A nanobody against a DUF4242 domain-containing protein

The starting design was a nanobody that lay across a helical face and a neighbouring strand of its target, a DUF4242 domain-containing protein from a Chloroflexota bacterium. All structures and binding outcomes described here were computed, and none came from an assay.

Target sequence: MNYYLAEMKLRVDAGSDLSWIRQVLDAACRRVDGASPGLKILSAVHIPDDGRLSCIVTAAGREDVQRLFDIALLPSARVLEVVDV

Starting nanobody: QVQLVESGGGLVQPGGSLRLSCAASGFTLDTGAMGWYRQAPGKQRELVARFIFGFSASYADSVKGRFTISGDNAKNTVYLQMNSLKPEDTAVYYCNAKDIDYADDNRVRHYWGQGTQVTVSS

This is the structural model for those sequences.
């Protein structure tokens, strides 16, 4: 399993509830579990000053992370392999 | 252009049932989330139930087992079935929709209905 950083633009007005986005991502993980075993969202944060959603994901490959976002019907994400430090 | 129209509120005795409907226009229910919030006098608006199309539903602890949210994509409508109603369920119930506006730099949009009154009283 490798670590990936997934980033996308997501503009959010102050005080908005984003828990639905995490709920969507978690549901998408369950849907792909058979095809992408071991895919997990380790963290998901929104960076208000940048207007970006940033996720750390464990997966077998970059394609599994991209598929996750496609199934979740979320905006296209930039996916980078990263290392835990 | 997005409109949410609630219906189904009213006066009901404790233990009774009501079914709320929220019809959406200018918004496709295949994406995003729709749900119900409620606000009692003097209290903050609170989430009651949320429906993620194609995936799952979630509920506030205070309504689990009594309320059921569902969606009908063909009618662009979500429903809240409220059973075993209690006086503390008295509130204005608001339909809410959340979506991502790709044309506005992926801005998260929130849409609200005008609310429907639910009163649970003897």
């Amino acid at each position: 399993m490798n670590y990936y950083l997934a980033e996308m633009k997501l503009r959010v007005d102050a005080g908005s509830d984003l828990s639905w986005i995490r709920q969507v991502l978690d549901a998408a993980c369950r849907r792909v579990d058979g095809a992408s075993p071991g895919l997990k969202i380790l963290s998901a944060v929104h960076i208000p000053d940048d207007g970006r959603l940033s996720c750390i994901v464990t997966a077998a490959g970059r394609e599994d992370v991209q598929r996750l976002f496609d199934i979740a019907l979320l905006p296209s994400a930039r996916v980078l392999e990263v290392v835990d430090v | 252009q997005v409109q949410l129209v609630e219906s189904g509120g009213g006066l009901v005795q404790p233990g009774g049932s009501l079914r709320l409907s929220c019809a959406a226009s200018g918004f496709t229910l295949d994406t995003g989330a729709m749900g119900w919030y409620r606000q009692a006098p003097g209290k903050q608006r609170e989430l009651v139930a949320r429906f993620i199309f194609g995936f799952s539903a979630s509920y506030a602890d205070s309504v689990k087992g009594r309320f059921t949210i569902s969606g009908d994509n063909a009618k662009n409508t979500v429903y809240l079935q409220m059973n075993s109603l209690k006086p503390e369920d008295t509130a204005v119930y608001y339909c809410n929709a959340k979506d991502i506006d790709y044309a506005d730099d992926n801005r998260v949009r929130h849409y609200w209905g005008q609310g429907t009154q639910v009163t649970v009283s003897s």

Residues are numbered sequentially along each chain, not by an antibody scheme. The binder's CDR2 rested on the target helix running from Trp20 to Arg31, while CDR3 followed target Lys9 to Asp13 and covered Pro75. Target Trp20 sat among binder Ala33, Arg50, Lys98 and Ile100. Each variant was made from, and compared with, the best design so far, called the reference.

The variant carrying Phe55Lys, Ala57Tyr and Asp104Asn was predicted to bind far worse. Binder Phe55 had covered target Ala27, Ala28, Arg31 and Ile71, Asp104 had formed a salt bridge with target Arg11, and Ala57 had made no lasting contact. No reliable pose emerged. Lysine beside Arg31 and the loss of the acid were both plausible causes.

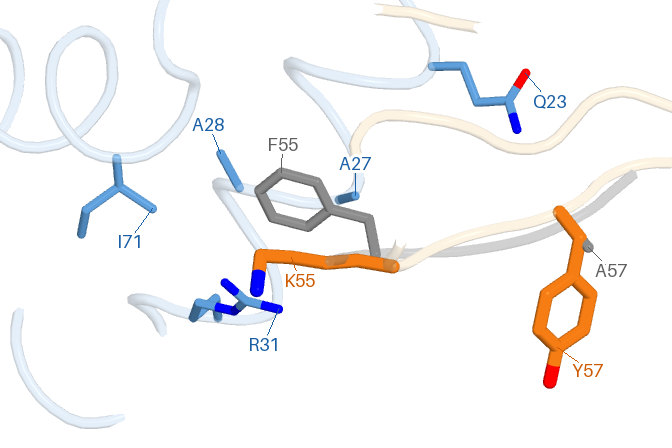
Phe55Lys and Ala57Tyr, overlaid on the earlier pose near target Gln23, Ala27 and Arg31, with old side chains gray, new ones orange and target residues blue. Each close-up shows one of several predicted models, with close polar atoms joined by dashes; the text goes by what most predictions agree on, which may be fewer bonds.

Thr31Leu with Ile52Thr was a heavy loser for predicted binding. In CDR1, Thr31 had touched target Leu73, and in CDR2, Ile52 had lain against target Gln23 and Val24. The variant could not be placed with confidence. A smaller, polar threonine may have covered Val24 poorly, or leucine may have crowded Leu73.

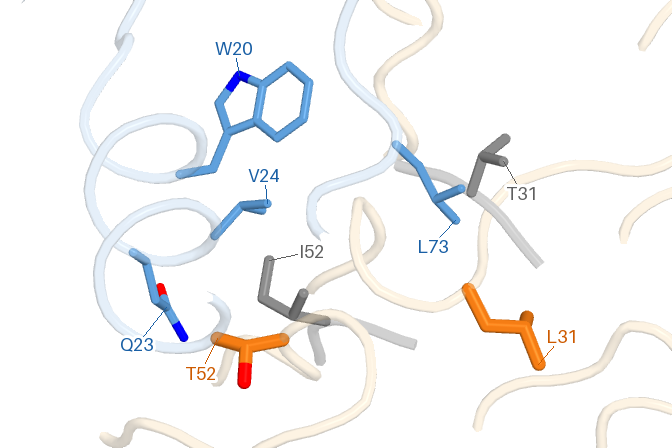
Ile52Thr and Thr31Leu, overlaid on the earlier pose near target Gln23, Val24 and Leu73.

Once Gly54Ala, Ser58Pro and Val108Ile were in the sequence, predicted affinity was lower. Binder Gly54 had hydrogen-bonded to target Arg31 through its backbone, Ser58 had grazed target Gln23, and Val108 had paired its main chain with target Arg11 while contacting Leu10 and Val12. The pose became uncertain, leaving the cause open, although replacing glycine or introducing proline restricts a backbone.

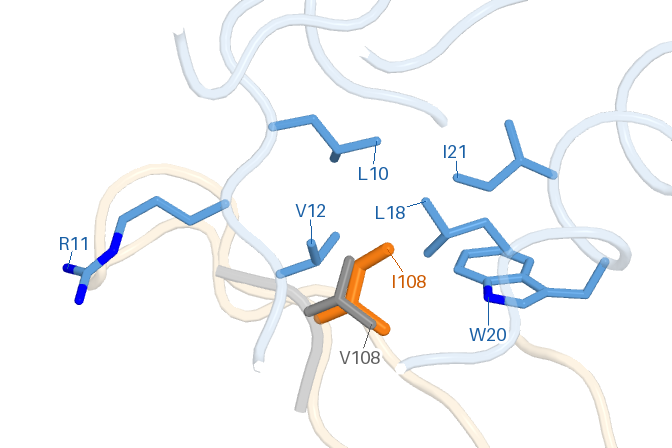
Val108Ile beside target Leu10, Arg11, Val12 and Trp20.

When Tyr102Asp was made alone, the binder was expected to bind far worse. The CDR3 tyrosine had hydrogen-bonded to the backbone of target Leu73 and rested on Pro75. No dependable pose remained. Aspartate was probably too short for this site, and it could not donate a hydrogen bond to a backbone carbonyl.

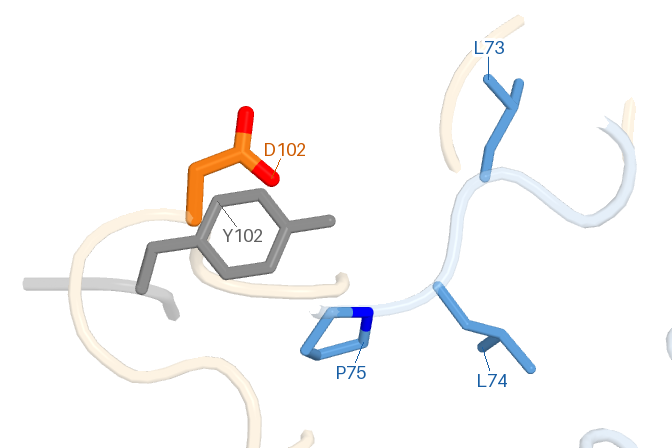
Tyr102Asp, overlaid on the earlier pose near target Leu73, Leu74 and Pro75.

The Arg50Met and His110Asn variant was modelled as binding about equally well. Methionine gave up the arginine's salt bridge to target Asp17 and hydrogen bond to Ser19, but stayed on Trp20 and reached Gln23. Asn110 lost the histidine's hold on target Ser16. These polar contacts appeared dispensable or were offset, and the reference stood.

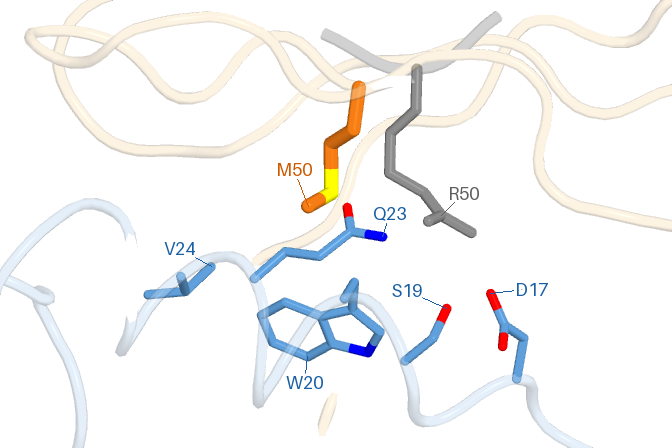
Arg50Met near target Asp17, Ser19, Trp20 and Gln23.

Phe55Leu, Lys98Gln and Arg107Thr together were roughly neutral for predicted binding. Leu55 covered only target Val24 and Ala27, while Gln98 remained against target Trp20 and added a hydrogen bond to it. Thr107 lost the salt bridge to target Asp13 but replaced a like-charge encounter with Arg11 by a hydrogen bond. Gains and losses may have cancelled, and none of the mutations was retained.

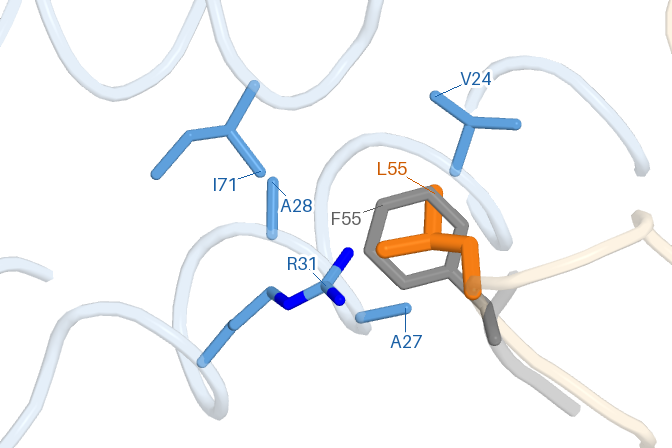
Phe55Leu near target Val24, Ala27 and Arg31.

With Phe55Leu alone in the sequence, computed affinity was essentially unchanged. Leucine kept target Ala27 and Arg31 but left Ala28 and Ile71, suggesting that this patch did not require an aromatic ring. The starting design remained the reference.

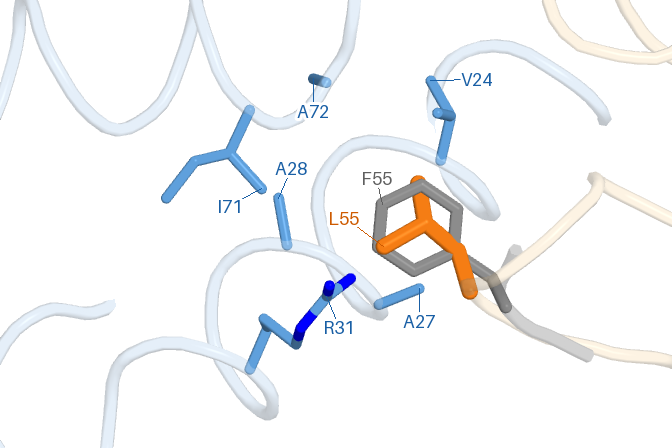
Phe55Leu beside target Ala27, Ala28, Arg31 and Ile71.

When Arg50Trp, Phe55Leu and Arg107Gly were combined, predicted binding was far worse. No trustworthy pose was found. Since Leu55 had been tolerated alone, suspicion fell on the other mutations. A rigid indole at binder position 50 may have crowded target Trp20, while glycine at 107 removed the side chain that met target Arg11 and Asp13 and may have loosened CDR3.

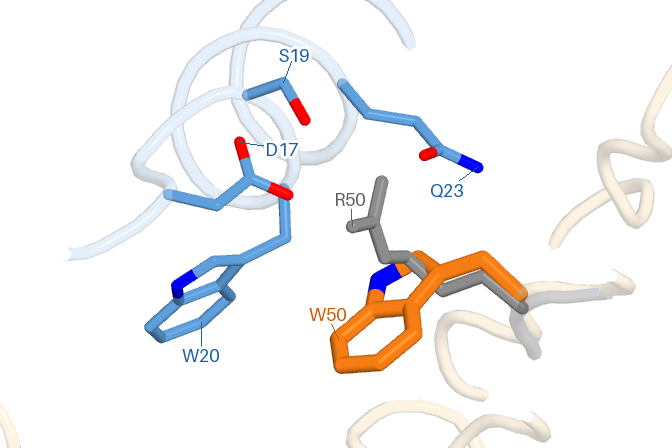
Arg50Trp, overlaid on the earlier pose near target Asp17, Ser19 and Trp20.

The Asp99Phe variant was predicted to bind better, and it became the reference. The CDR3 aspartate had made no stable contact, and phenylalanine only brushed target Trp20. Neighbouring Lys98 gained contact with target Asp17, while His110 slipped off target Ser16. These small shifts did not explain the gain, which may have come from the shape of the loop.

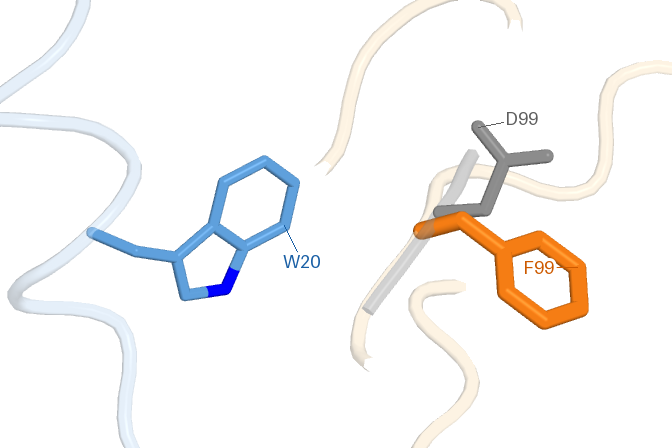
Asp99Phe near target Trp20.

On this background, Phe55Leu was about neutral for modelled binding. Phenylalanine had spanned target Ala27, Ala28, Arg31, Ile71 and Ala72, whereas leucine only skimmed them. Close packing here seemed to contribute little, and the reference was unchanged.

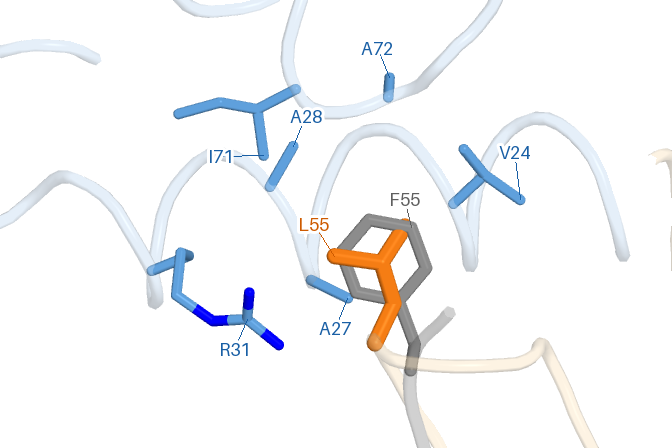
Phe55Leu near target Ala27, Arg31, Ile71 and Ala72.

Once Ala33Met and Tyr102Arg were introduced, predicted affinity was far higher, and both were carried forward. In CDR1, Met33 kept the alanine's contact with target Trp20 and extended to Gln23. Arg102 preserved the tyrosine's contacts with target Leu73 and Pro75 and added a hydrogen bond to the Leu74 backbone, a role suited to a long side chain rich in donors. Binder Asn106 gained target Leu10 and Val108 gained Trp20, although Arg50 let go of Asp17 and Trp20. Neither mutation was tested alone, so the credit could not be divided.

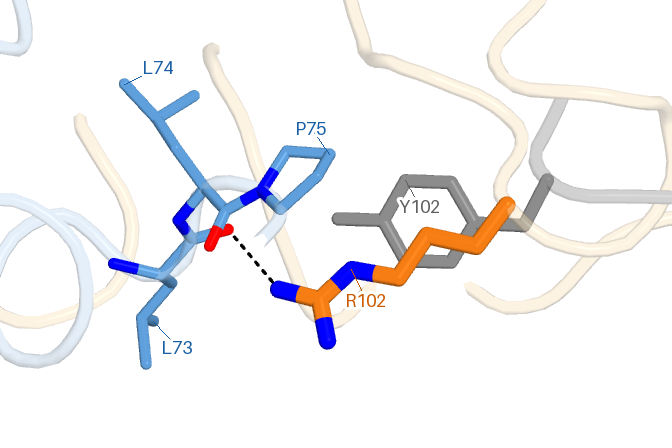
Tyr102Arg beside target Leu73, Leu74 and Pro75.

When Asn106Glu was made, the binder was expected to bind worse. Glutamate kept the main-chain pairing with target Arg11 and the contact with Pro75, but lost the hydrogen bond to the Lys9 backbone and the packing against Leu10. New salt bridges from binder Asp105 to target Lys9 and Arg11 did not make up for this, suggesting that the compact amide mattered more than added charge pairing.

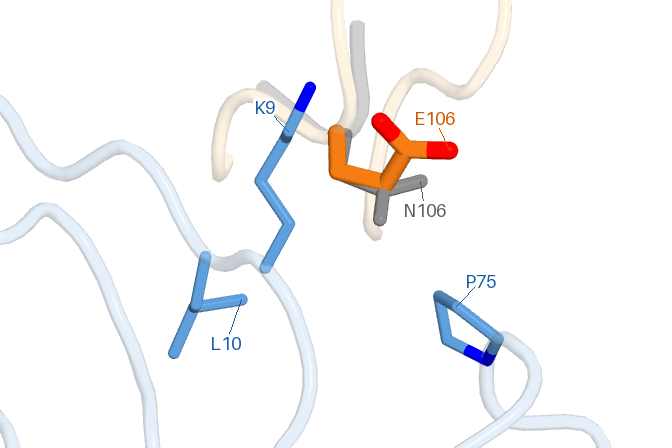
Asn106Glu among target Lys9, Leu10 and Pro75.

The Phe53Leu and Gly54Asp variant was predicted to bind worse. Leu53 sat more firmly on target Leu73 than phenylalanine had, but Asp54 lost the glycine's backbone bond to target Arg31 and formed no salt bridge in return. Binder Phe55 also withdrew from target Ile71 and Ala72. The CDR2 turn may have needed glycine, though that mutation was not isolated.

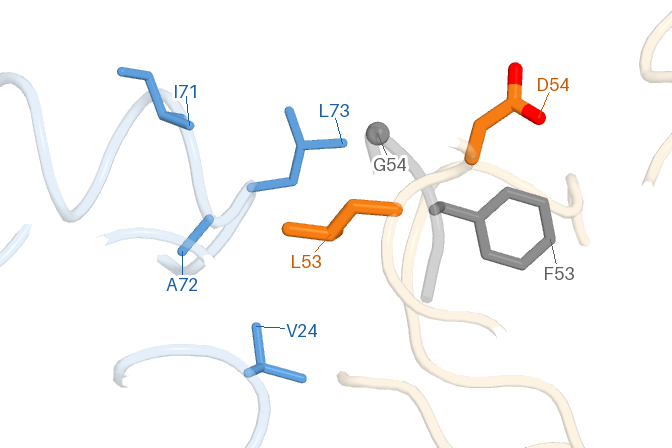
Phe53Leu and Gly54Asp near target Val24, Ile71, Ala72 and Leu73.

Phe53Leu, Asn106Tyr and Val108Phe together lost heavily in computed binding. Leu53 spread over target Val24, Ala72 and Leu73, but Tyr106 lost the bond to the target Lys9 backbone and the contact with Leu10. Phe108 kept target Trp20 while giving up the valine's contacts with Leu10 and Leu18. Although main-chain pairing with Arg11 survived, the rings were probably too bulky to settle around Leu10.

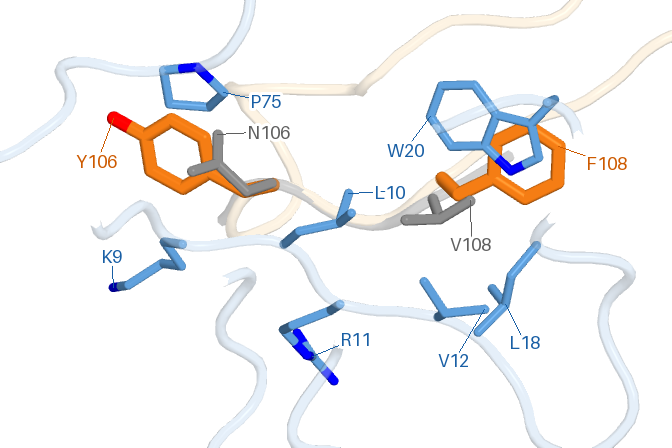
Val108Phe and Asn106Tyr near target Lys9, Leu10, Leu18 and Trp20.

With Asn106Gly in the sequence, predicted affinity was lower. Glycine retained only the main-chain pairing with target Arg11, losing Lys9, Leu10 and Pro75, and binder Asp104 lost its salt bridge to Arg11. Since a shorter residue fared poorly as well as longer ones, asparagine's particular reach and hydrogen bonding seemed to be what counted.

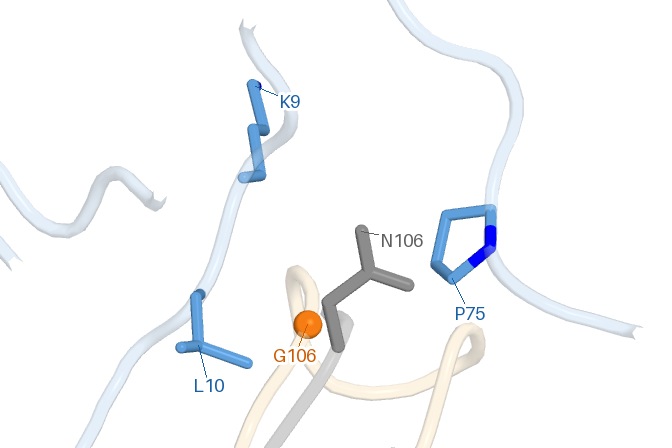
Asn106Gly near target Lys9, Leu10 and Pro75.

When Phe55Leu, Asp105Gly and His110Asn were made together, the binder was expected to bind better, and all were kept. Leu55 left target Ile71 and Ala72 but covered Ala27, Ala28 and Arg31, adding a backbone hydrogen bond to Arg31. Gly105 scarcely reached target Arg11, which the aspartate had leaned on, and Asn110 released target Asp17. Glycine may have eased the CDR3 turn, but the contacts did not establish the source of the gain.

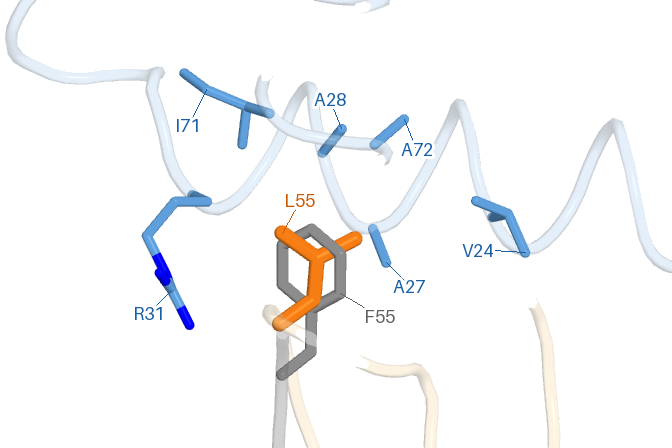
Phe55Leu beside target Ala27, Ala28 and Arg31.

This variant was the best overall, with a confidently modelled interface and far better predicted binding than the start. It carried Ala33Met, Phe55Leu, Asp99Phe, Tyr102Arg, Asp105Gly and His110Asn.

Final nanobody: QVQLVESGGGLVQPGGSLRLSCAASGFTLDTGMMGWYRQAPGKQRELVARFIFGLSASYADSVKGRFTISGDNAKNTVYLQMNSLKPEDTAVYYCNAKFIDRADGNRVRNYWGQGTQVTVSS

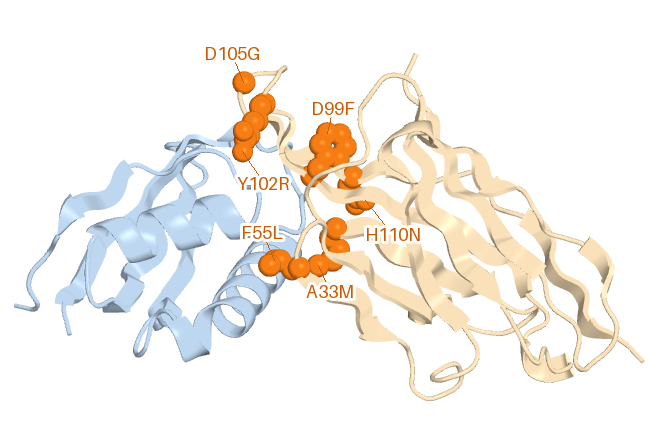
The final complex, with the target pale blue, the binder pale orange and side chains that differ from the start as orange spheres.

The predictions favored a binder that surrounded target Trp20 and Leu10 with aliphatic surface, supplied by Met33, Lys98, Ile100 and a compact Val108. They favored main-chain pairing with target Arg11 at binder positions 106 and 108, with asparagine at 106 to bond to the Lys9 backbone, and a long hydrogen-bond donor at 102 facing target Leu73 to Pro75. Phenylalanine was preferred to aspartate at 99. In CDR2, the best design kept Ile52 on target Val24 and Gly54 at Arg31, while position 55 accepted either leucine or phenylalanine. The predictions argued against aspartate at 102 and against replacing Asn106 and, less certainly because other mutations were present, against large rings at 50 or 108, lysine at 55 and any side chain at 54.